Reshaping a nanobody against a RelE/ParE family toxin

The target is a type II toxin-antitoxin system toxin of the RelE/ParE family, from Jiella, and the sequence used may be one domain of it. The site is a largely helical surface, mixing charged and hydrophobic side chains, beside a strand near the N-terminus.

Target: MKRIVWETKALREFDEALSYLAARNEQAALALEKRISDAIALLARNSIGRPTRSAGVRQKLVLRTSYCVHYRIVGSDLVVLDVRHQRRKDPVEGS

Starting nanobody: QVQLAETGGGLVQPGGARTLSCAASESIDRIYAMGWYRQAPGKPRELVAEIRVAGRTKYGDSLKGRFTISRDNAANTVNLQMNNLAPEDTALYYCNALKLPWPPPENYWGQGTQVTVSS

Predicted starting complex, target first:
Amino acid sequence: MKRIVWETKALREFDEALSYLAARNEQAALALEKRISDAIALLARNSIGRPTRSAGVRQKLVLRTSYCVHYRIVGSDLVVLDVRHQRRKDPVEGS
Amino acid sequence: QVQLAETGGGLVQPGGARTLSCAASESIDRIYAMGWYRQAPGKPRELVAEIRVAGRTKYGDSLKGRFTISRDNAANTVNLQMNNLAPEDTALYYCNALKLPWPPPENYWGQGTQVTVSS
Repeated sequence: MKRIVWETKALREFDEALSYLAARNEQAALALEKRISDAIALLARNSIGRPTRSAGVRQKLVLRTSYCVHYRIVGSDLVVLDVRHQRRKDPVEGS
Repeated sequence: QVQLAETGGGLVQPGGARTLSCAASESIDRIYAMGWYRQAPGKPRELVAEIRVAGRTKYGDSLKGRFTISRDNAANTVNLQMNNLAPEDTALYYCNALKLPWPPPENYWGQGTQVTVSS
């Protein structure tokens, strides 16, 4: 299992998304937090994301959310680069 | 491993004010949430206040708006301003850091600082 490391931007963006949602629906924010957190934990065990156009950068659409995790494997670390809402028309980067 | 050091405890008169400070061994920008808990003798530990990395705060139900949690990025501390203190606020106050939210959560605790409100 790889050690999970968040870039500061990614950690703050994740919490910003949760904070926006929590102001409107606390239960939905808790569910989103859990789904993204579980997905990142799974990626640390087995990197099942897809490659992107940027070398070494991978992506994973989080099941039952509209959020995508962008990450990199650096040695024994899984580095979370960002967690962002993917609109219907947003391209999945790379590949 | 995050190490936490609490300061600011001590003896205070009823109606008084006090600021607790928690210094972290790594940047607080890399810690998902930090907060304060307290435990009075014979009572369970309870949430006092939590602040998330993006600034959202949460307070324990029993505080009646008397406490304010804040981040000080320059000092790398999370601070608890306590106002209008009463004897029921007497407790051991602990700093907590939730570095990562996913299972198993990475929680770190300070040693605690005693606040005693004497009548």

Numbering runs sequentially along each chain, not by an antibody scheme. Every structure and binding effect described here is computed, and none is measured. Each trial makes replacements in the incumbent, the best binder so far, and is judged against it.

What happens with R52L, A54E and P101L? In CDR2, R52 forms salt bridges with the target's D15 and E33, while A54 lies against its D15 and E16, with a backbone hydrogen bond to D15. P101 in CDR3 grazes the target's E33 and S37. The result is a large predicted loss, with no reliable placement of the binder. Removing a positive charge and adding a negative one probably suits this acidic patch poorly.

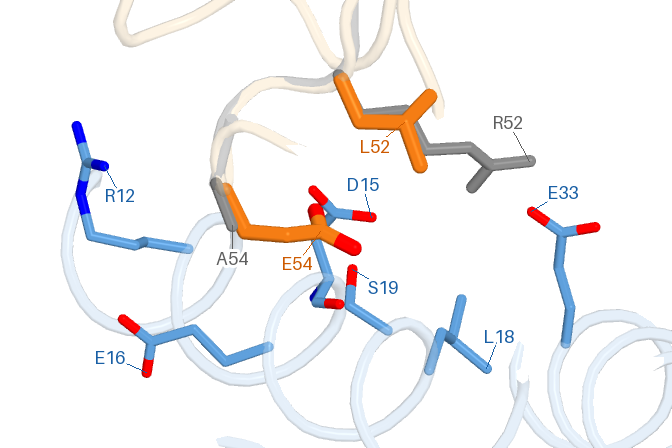
A54E and R52L near the target's D15, E16 and E33, with the variant laid onto the earlier pose; in close-ups, old side chains are gray, new ones orange and target residues blue. Here and below, any dashes link polar atoms that lie close in one sampled model; only those that persist from model to model count as bonds in the text.

How do Y32S, P103A and N107H fare? Y32 in CDR1 rests against the target's L11, F14, D15 and E33, hydrogen bonding to E33. In CDR3, P103 skims the target's A41 and N107 has no lasting contact. Together they bring a predicted gain and become the incumbent. S32 only brushes the target's L11, A103 and H107 add little, and the binder's W102 now leans on the target's E33. These contacts do not readily explain the gain.

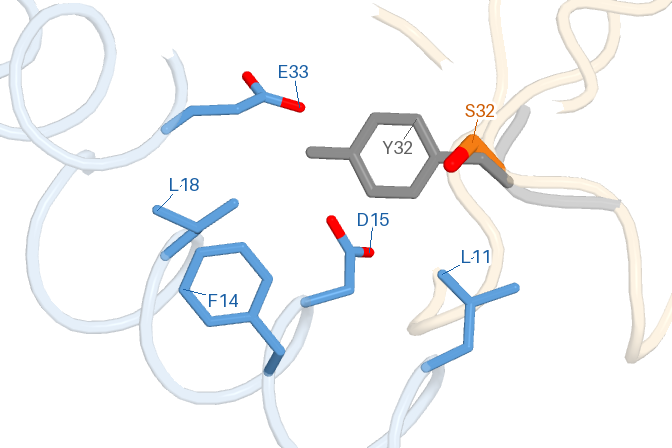
Y32S beside the target's L11, F14, D15 and E33.

What about R30N, S32I and V53K? R30 in CDR1 hydrogen bonds to the target's T8, and S32 grazes its L11. V53 in CDR2 nestles against the target's L11 and D15, with a backbone hydrogen bond to its R12. The predicted loss is large, and no trustworthy pose emerges. A long, charged lysine may fit badly in the valine's place, though it is not tested alone.

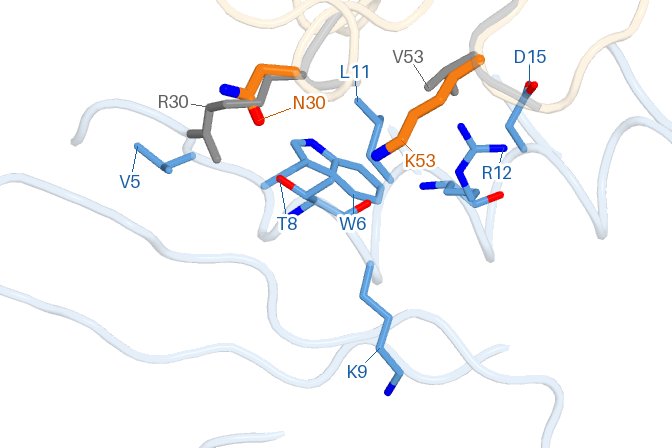
V53K and R30N near the target's T8, L11 and R12, with the variant laid onto the earlier pose.

Where do D29E, A54Q and L100V lead? D29 in CDR1 forms a salt bridge with the target's R12, A54 sits against its D15 and E16, and L100 in CDR3 brushes its I4 and W6. They lead to a large predicted loss, without a dependable complex. Glutamate keeps the charge at 29, so crowding at 54 is one plausible cause.

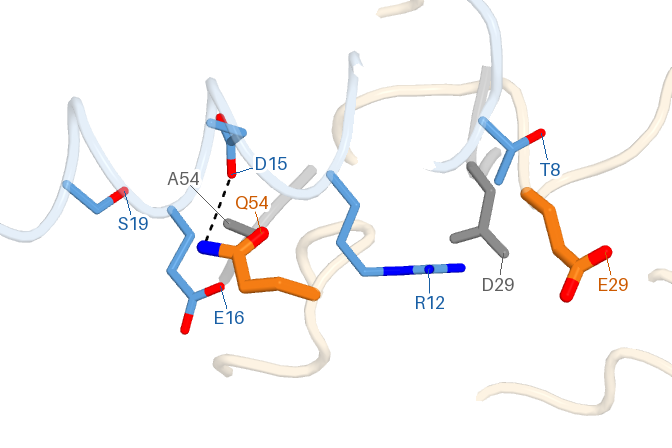
A54Q and D29E near the target's R12, D15 and E16.

What follows from R30S, S32Y and A54S? R30 bonds to the target's T8, S32 skims its L11, and A54 meets its D15 and E16. A large predicted loss follows, with the binder's position uncertain. Tyrosine fitted at 32 in the starting design, so suspicion falls on the serines, especially at 54, where even a hydroxyl may lack room.

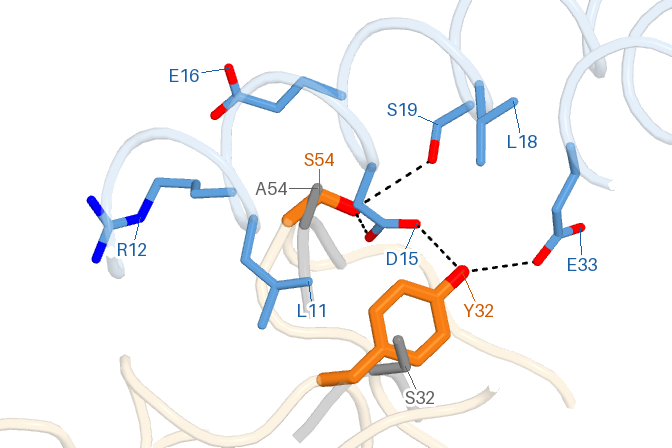
A54S and S32Y near the target's L11, D15, E16 and E33.

How does the binder respond to S32F, R52S and W102V? S32 grazes the target's L11, R52 pairs with its D15 and E33, and W102 in CDR3 covers its E33, K34 and S37. This trial gives a predicted loss. F32 settles against the target's L11, F14 and D15, and V102 against its F14 and S37, while S52 offers just a hydrogen bond to its D15. The added hydrophobic contact may not repay the missing salt bridges.

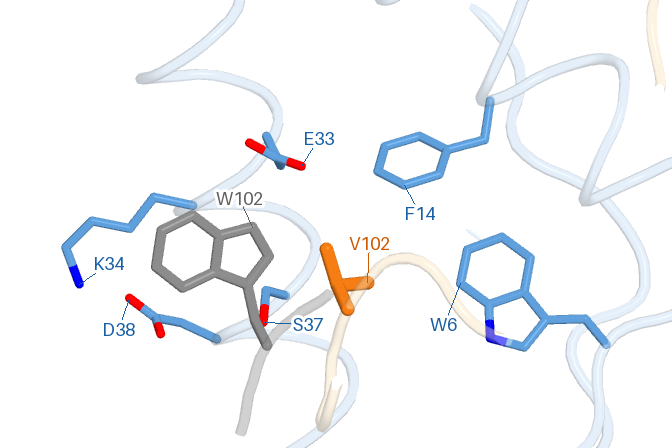
W102V near the target's F14, E33, K34 and S37.

And I31V, S32W and A54F? I31 in CDR1 and S32 lightly touch the target's L11, and A54 adjoins its D15 and E16. Here the predicted loss is large. V31 loses contact, W32 spreads over the target's L11, F14, D15 and L18, and F54 meets its L11, R12 and D15. The binder moves, breaking its links to the target's R12 from D29 and to T8 from R30. The bulky rings probably displace it.

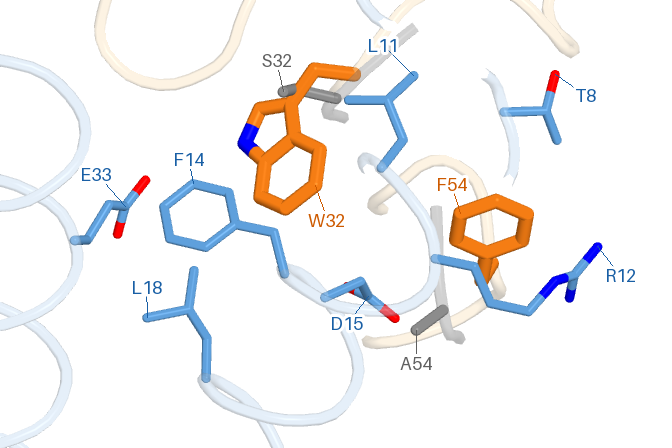
A54F and S32W among the target's L11, R12, F14, D15 and L18.

What do R30S, P101A and W102G do? R30 bonds to the target's T8, P101 skims its E33 and S37, and W102 lies over its E33, K34 and S37. They yield a predicted gain and are carried forward. The new residues make only light contacts, but the binder resettles: L100 gains a backbone hydrogen bond to the target's W6 and presses against its F14, and D29 meets its T8. A slimmer, more flexible CDR3 may reach the strand more easily, though no replacement can be credited individually.

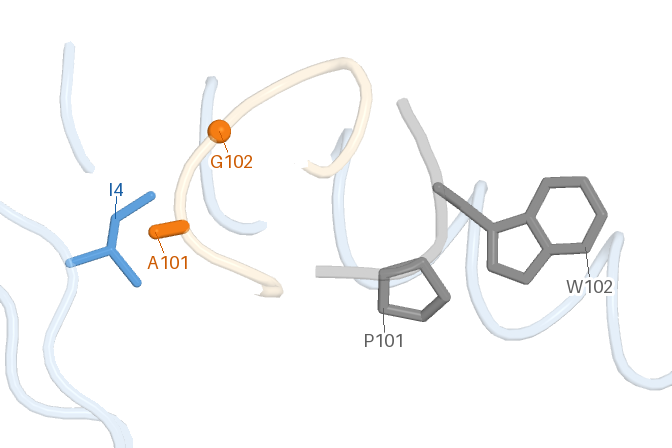
W102G and P101A near the target's I4, with the old binder laid onto the new pose.

What comes of R52H, K58N and L100R? R52 pairs with the target's D15 and E33, and K58 in CDR2 with its E26. L100 sits among the target's W6, F14 and E33, bonded to W6 through the backbone. The answer is a predicted loss. R100 keeps those contacts and adds others, including a salt bridge to the target's E33, but H52 holds only its D15 and N58 loses touch. Giving up the CDR2 salt bridges may outweigh the additions.

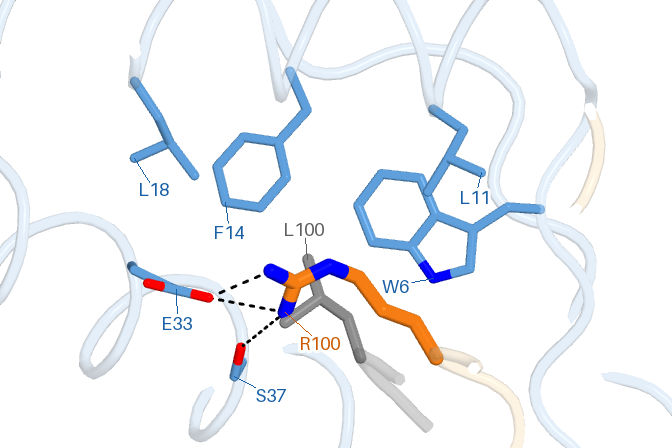
L100R among the target's W6, L11, F14, E33 and S37.

What does D29R do on its own? D29 touches the target's T8 and pairs with its R12. Reversing the charge causes a large predicted loss and leaves no credible pose. The new arginine would face the target's R12, already close to the binder's framework R71, so repulsion is the likely reason.

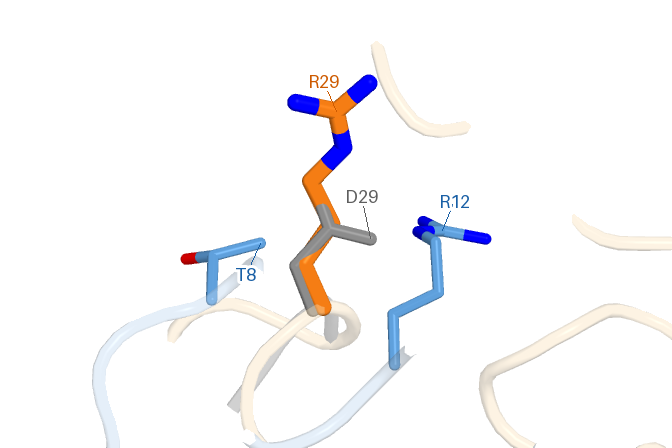
D29R near the target's T8 and R12, with the variant laid onto the earlier pose.

How do V53P, R56Q and L100V turn out? V53 contacts the target's L11, R12 and D15, R56 in CDR2 hydrogen bonds to its S19, and L100 rests on its W6, F14 and E33. The binder cannot be placed reliably, a large predicted loss. Proline restricts the backbone and lacks an amide hydrogen, and valine has less reach than leucine, so either could be responsible.

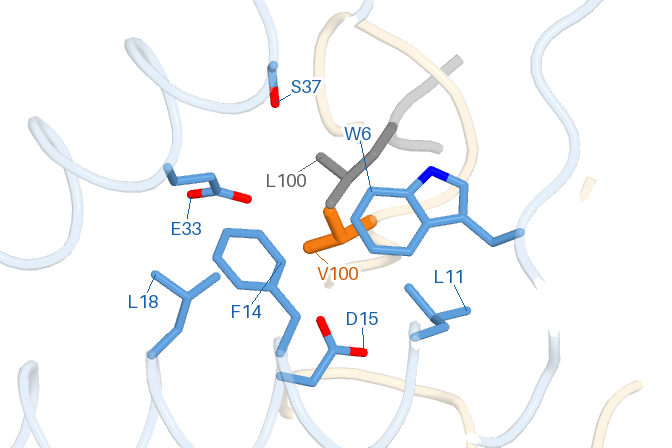
L100V near the target's W6, F14 and E33.

What is the effect of S30I, R56N and A103G? S30 brushes the target's L11, R56 bonds to its S19, and A103 skims its D38 and A41. The effect is a large predicted loss. All three new residues touch the target only faintly. The binder's D29 and R52 lose their salt bridges to the target's R12 and E33 respectively, and L100 loses its bond to the target's W6, suggesting a general loosening.

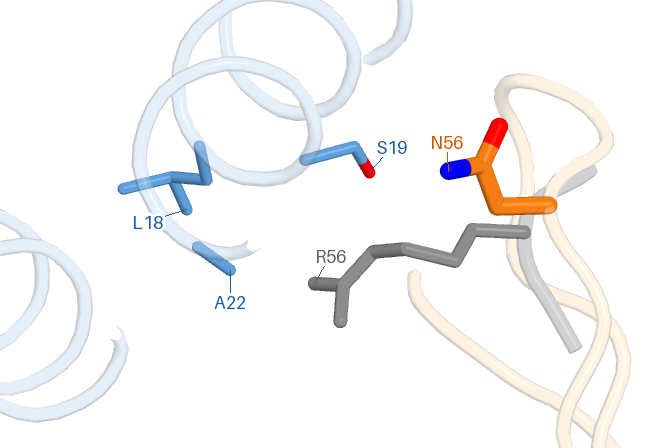
R56N near the target's L18, S19 and A22.

What about D29G, I31V and P105R? D29 meets the target's T8 and R12, I31 grazes its L11, and P105 in CDR3 rests against its S37. The combination registers a predicted loss. G29 forms no salt bridge, V31 still grazes the target's L11, and R105 merely brushes its E33 and S37. Lost contacts, or looser loops from adding glycine and removing proline, could explain it.

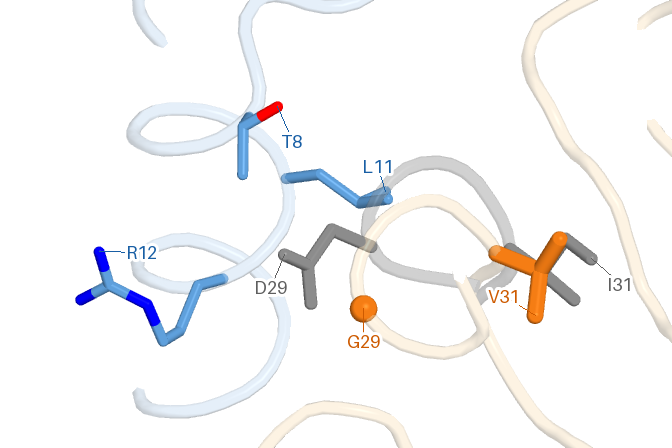
D29G and I31V near the target's T8, L11 and R12.

Where do D29F, V53E and L100N leave the design? D29 pairs with the target's R12, V53 lies against its L11 and D15, and L100 against its W6, F14 and E33. They leave it with a large predicted loss and no convincing pose. A carboxylate beside the target's D15 and a polar amide against its aromatic rings both look unfavorable.

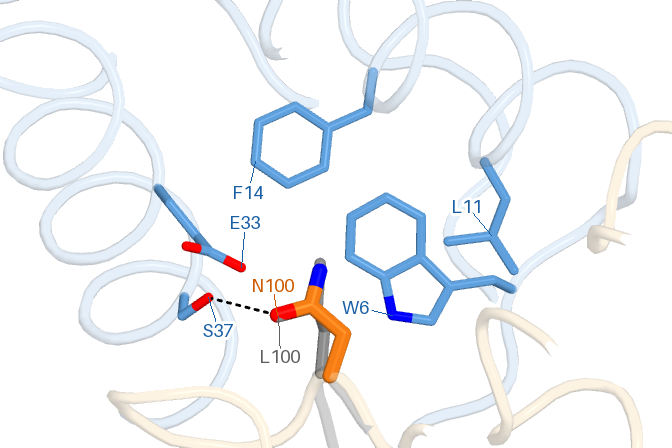
L100N near the target's W6, F14 and E33.

What happens with D29S, A54S and L100G? D29 pairs with the target's R12, A54 adjoins its D15 and E16, and L100 reaches its W6 and F14. The predicted loss is large, and the complex is unresolved. Glycine removes the leucine's hydrophobic contact, and A54S has appeared in a large predicted loss before, so the cause remains ambiguous.

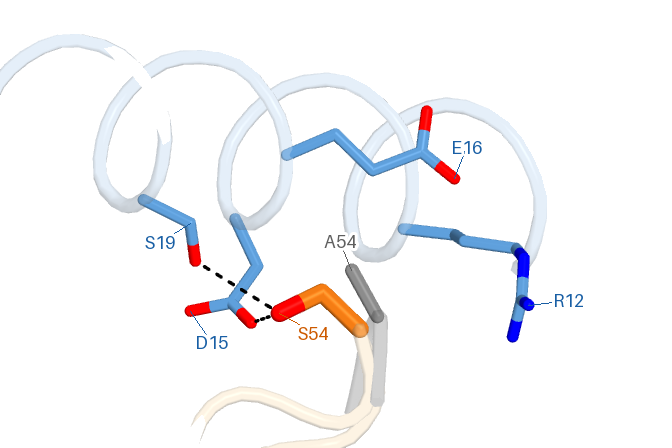
A54S near the target's D15, E16 and S19.

How does S32Y fare alone? S32 lightly touches the target's L11, D15 and E33. Restoring tyrosine brings a predicted gain and a new incumbent. The ring lies against those residues and the target's F14, and its hydroxyl can hydrogen bond to E33, which probably suits this partly hydrophobic, partly acidic surface. The binder's A101 also gains a backbone-to-backbone hydrogen bond with the target's I4. The earlier gain with Y32S may therefore have come from its companions, or depended on the CDR3 of that design.

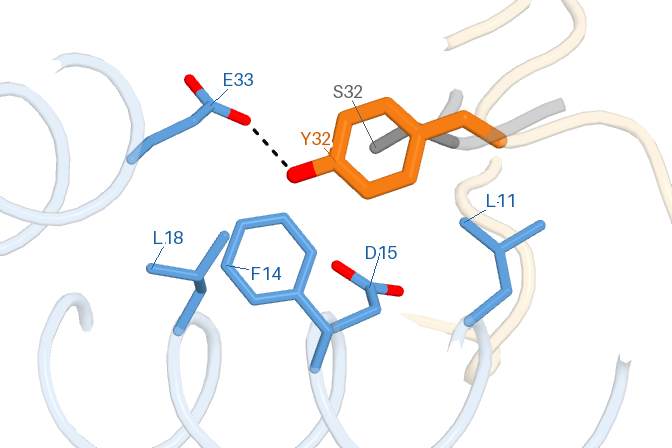
S32Y among the target's L11, F14, D15 and E33.

What do D29S, A101I and E106Q change? D29 pairs with the target's R12, A101 bonds to the backbone of its I4, and E106 in CDR3 skims its R3. Predicted binding is essentially unchanged, and the incumbent stays. S29 only brushes the target's T8 and Q106 loses contact, but I101 rests against its I4 and the binder's S30 now bonds to its T8. The salt bridge at 29 thus seems dispensable here, perhaps because new contacts compensate.

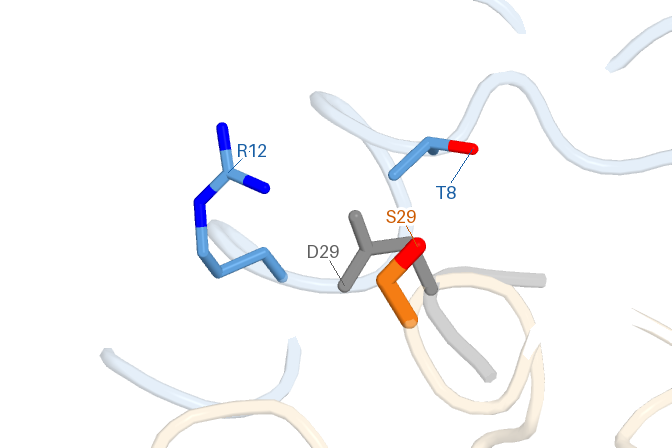
D29S near the target's T8 and R12.

What does V53T do by itself? V53 sits against the target's L11 and D15, with backbone hydrogen bonds to its R12 and D15. Exchanging a methyl for a hydroxyl produces a predicted loss. T53 just leans on the target's R12, and the binder's R52 loses its salt bridge to the target's D15. Since the shapes are so similar, valine's hydrophobic contact with the target's L11 probably helps seat CDR2.

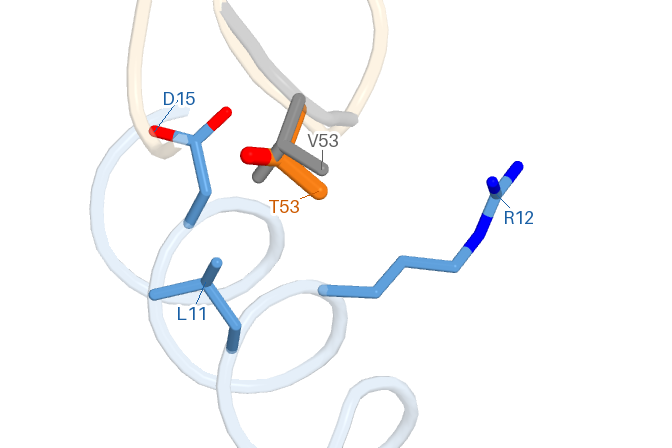
V53T near the target's L11, R12 and D15.

How do Y32D, R56Y and A103G fare? Y32 contacts the target's L11, F14, D15 and E33, R56 pairs with its D15 and bonds to its S19, and A103 grazes its M1 and A41. A large predicted loss results. The binder shifts, with D32 retaining only the target's L11, Y56 reaching its L18, S19, A29 and E33, and G103 brushing its V5. The binder's V53 loses its grip. Adding an acid and removing an arginine near the target's D15 and E33 probably drives the move.

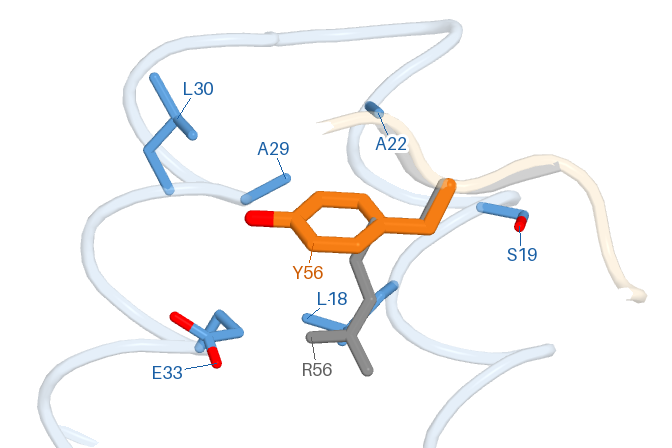
R56Y near the target's L18, S19, A29 and E33, with the old binder laid onto the new pose.

The best design overall is the one made by S32Y alone. It differs from the start by R30S, P101A, W102G, P103A and N107H, and shows a large predicted gain with a confidently modelled interface.

Final nanobody: QVQLAETGGGLVQPGGARTLSCAASESIDSIYAMGWYRQAPGKPRELVAEIRVAGRTKYGDSLKGRFTISRDNAANTVNLQMNNLAPEDTALYYCNALKLAGAPPEHYWGQGTQVTVSS

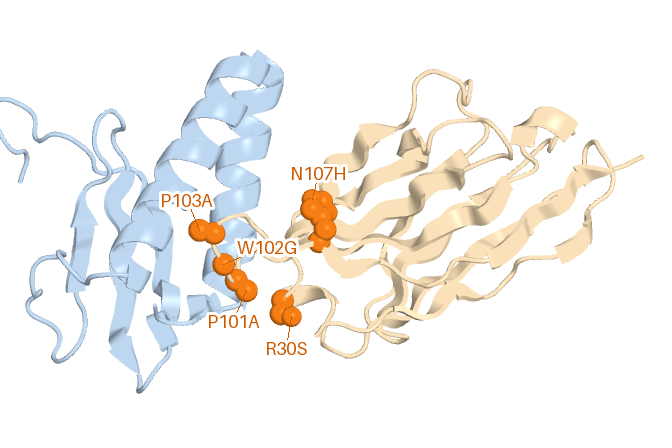
The whole final complex, with the target pale blue, the binder pale orange and side chains that differ from the start as orange spheres.

What does this target want from a binder? The predictions favor tyrosine at 32, against the target's L11, F14, D15 and E33, and hydrophobic valine at 53, against its L11 and D15. Single replacements support both. They also favor arginines at 52 and 56 for the acidic surface, and a small alanine at 54, although these positions change only alongside others.

In CDR3, the predictions favor leucine at 100, against the target's W6 and F14, followed by small residues, with backbone hydrogen bonds from 100 and 101 to the target's W6 and I4. At 29, aspartate complements the target's R12, though serine is tolerated in one combination. They argue against positive charge at 29, new acids near the target's D15, E16 and E33, polar side chains or proline at 53, and anything larger than alanine at 54.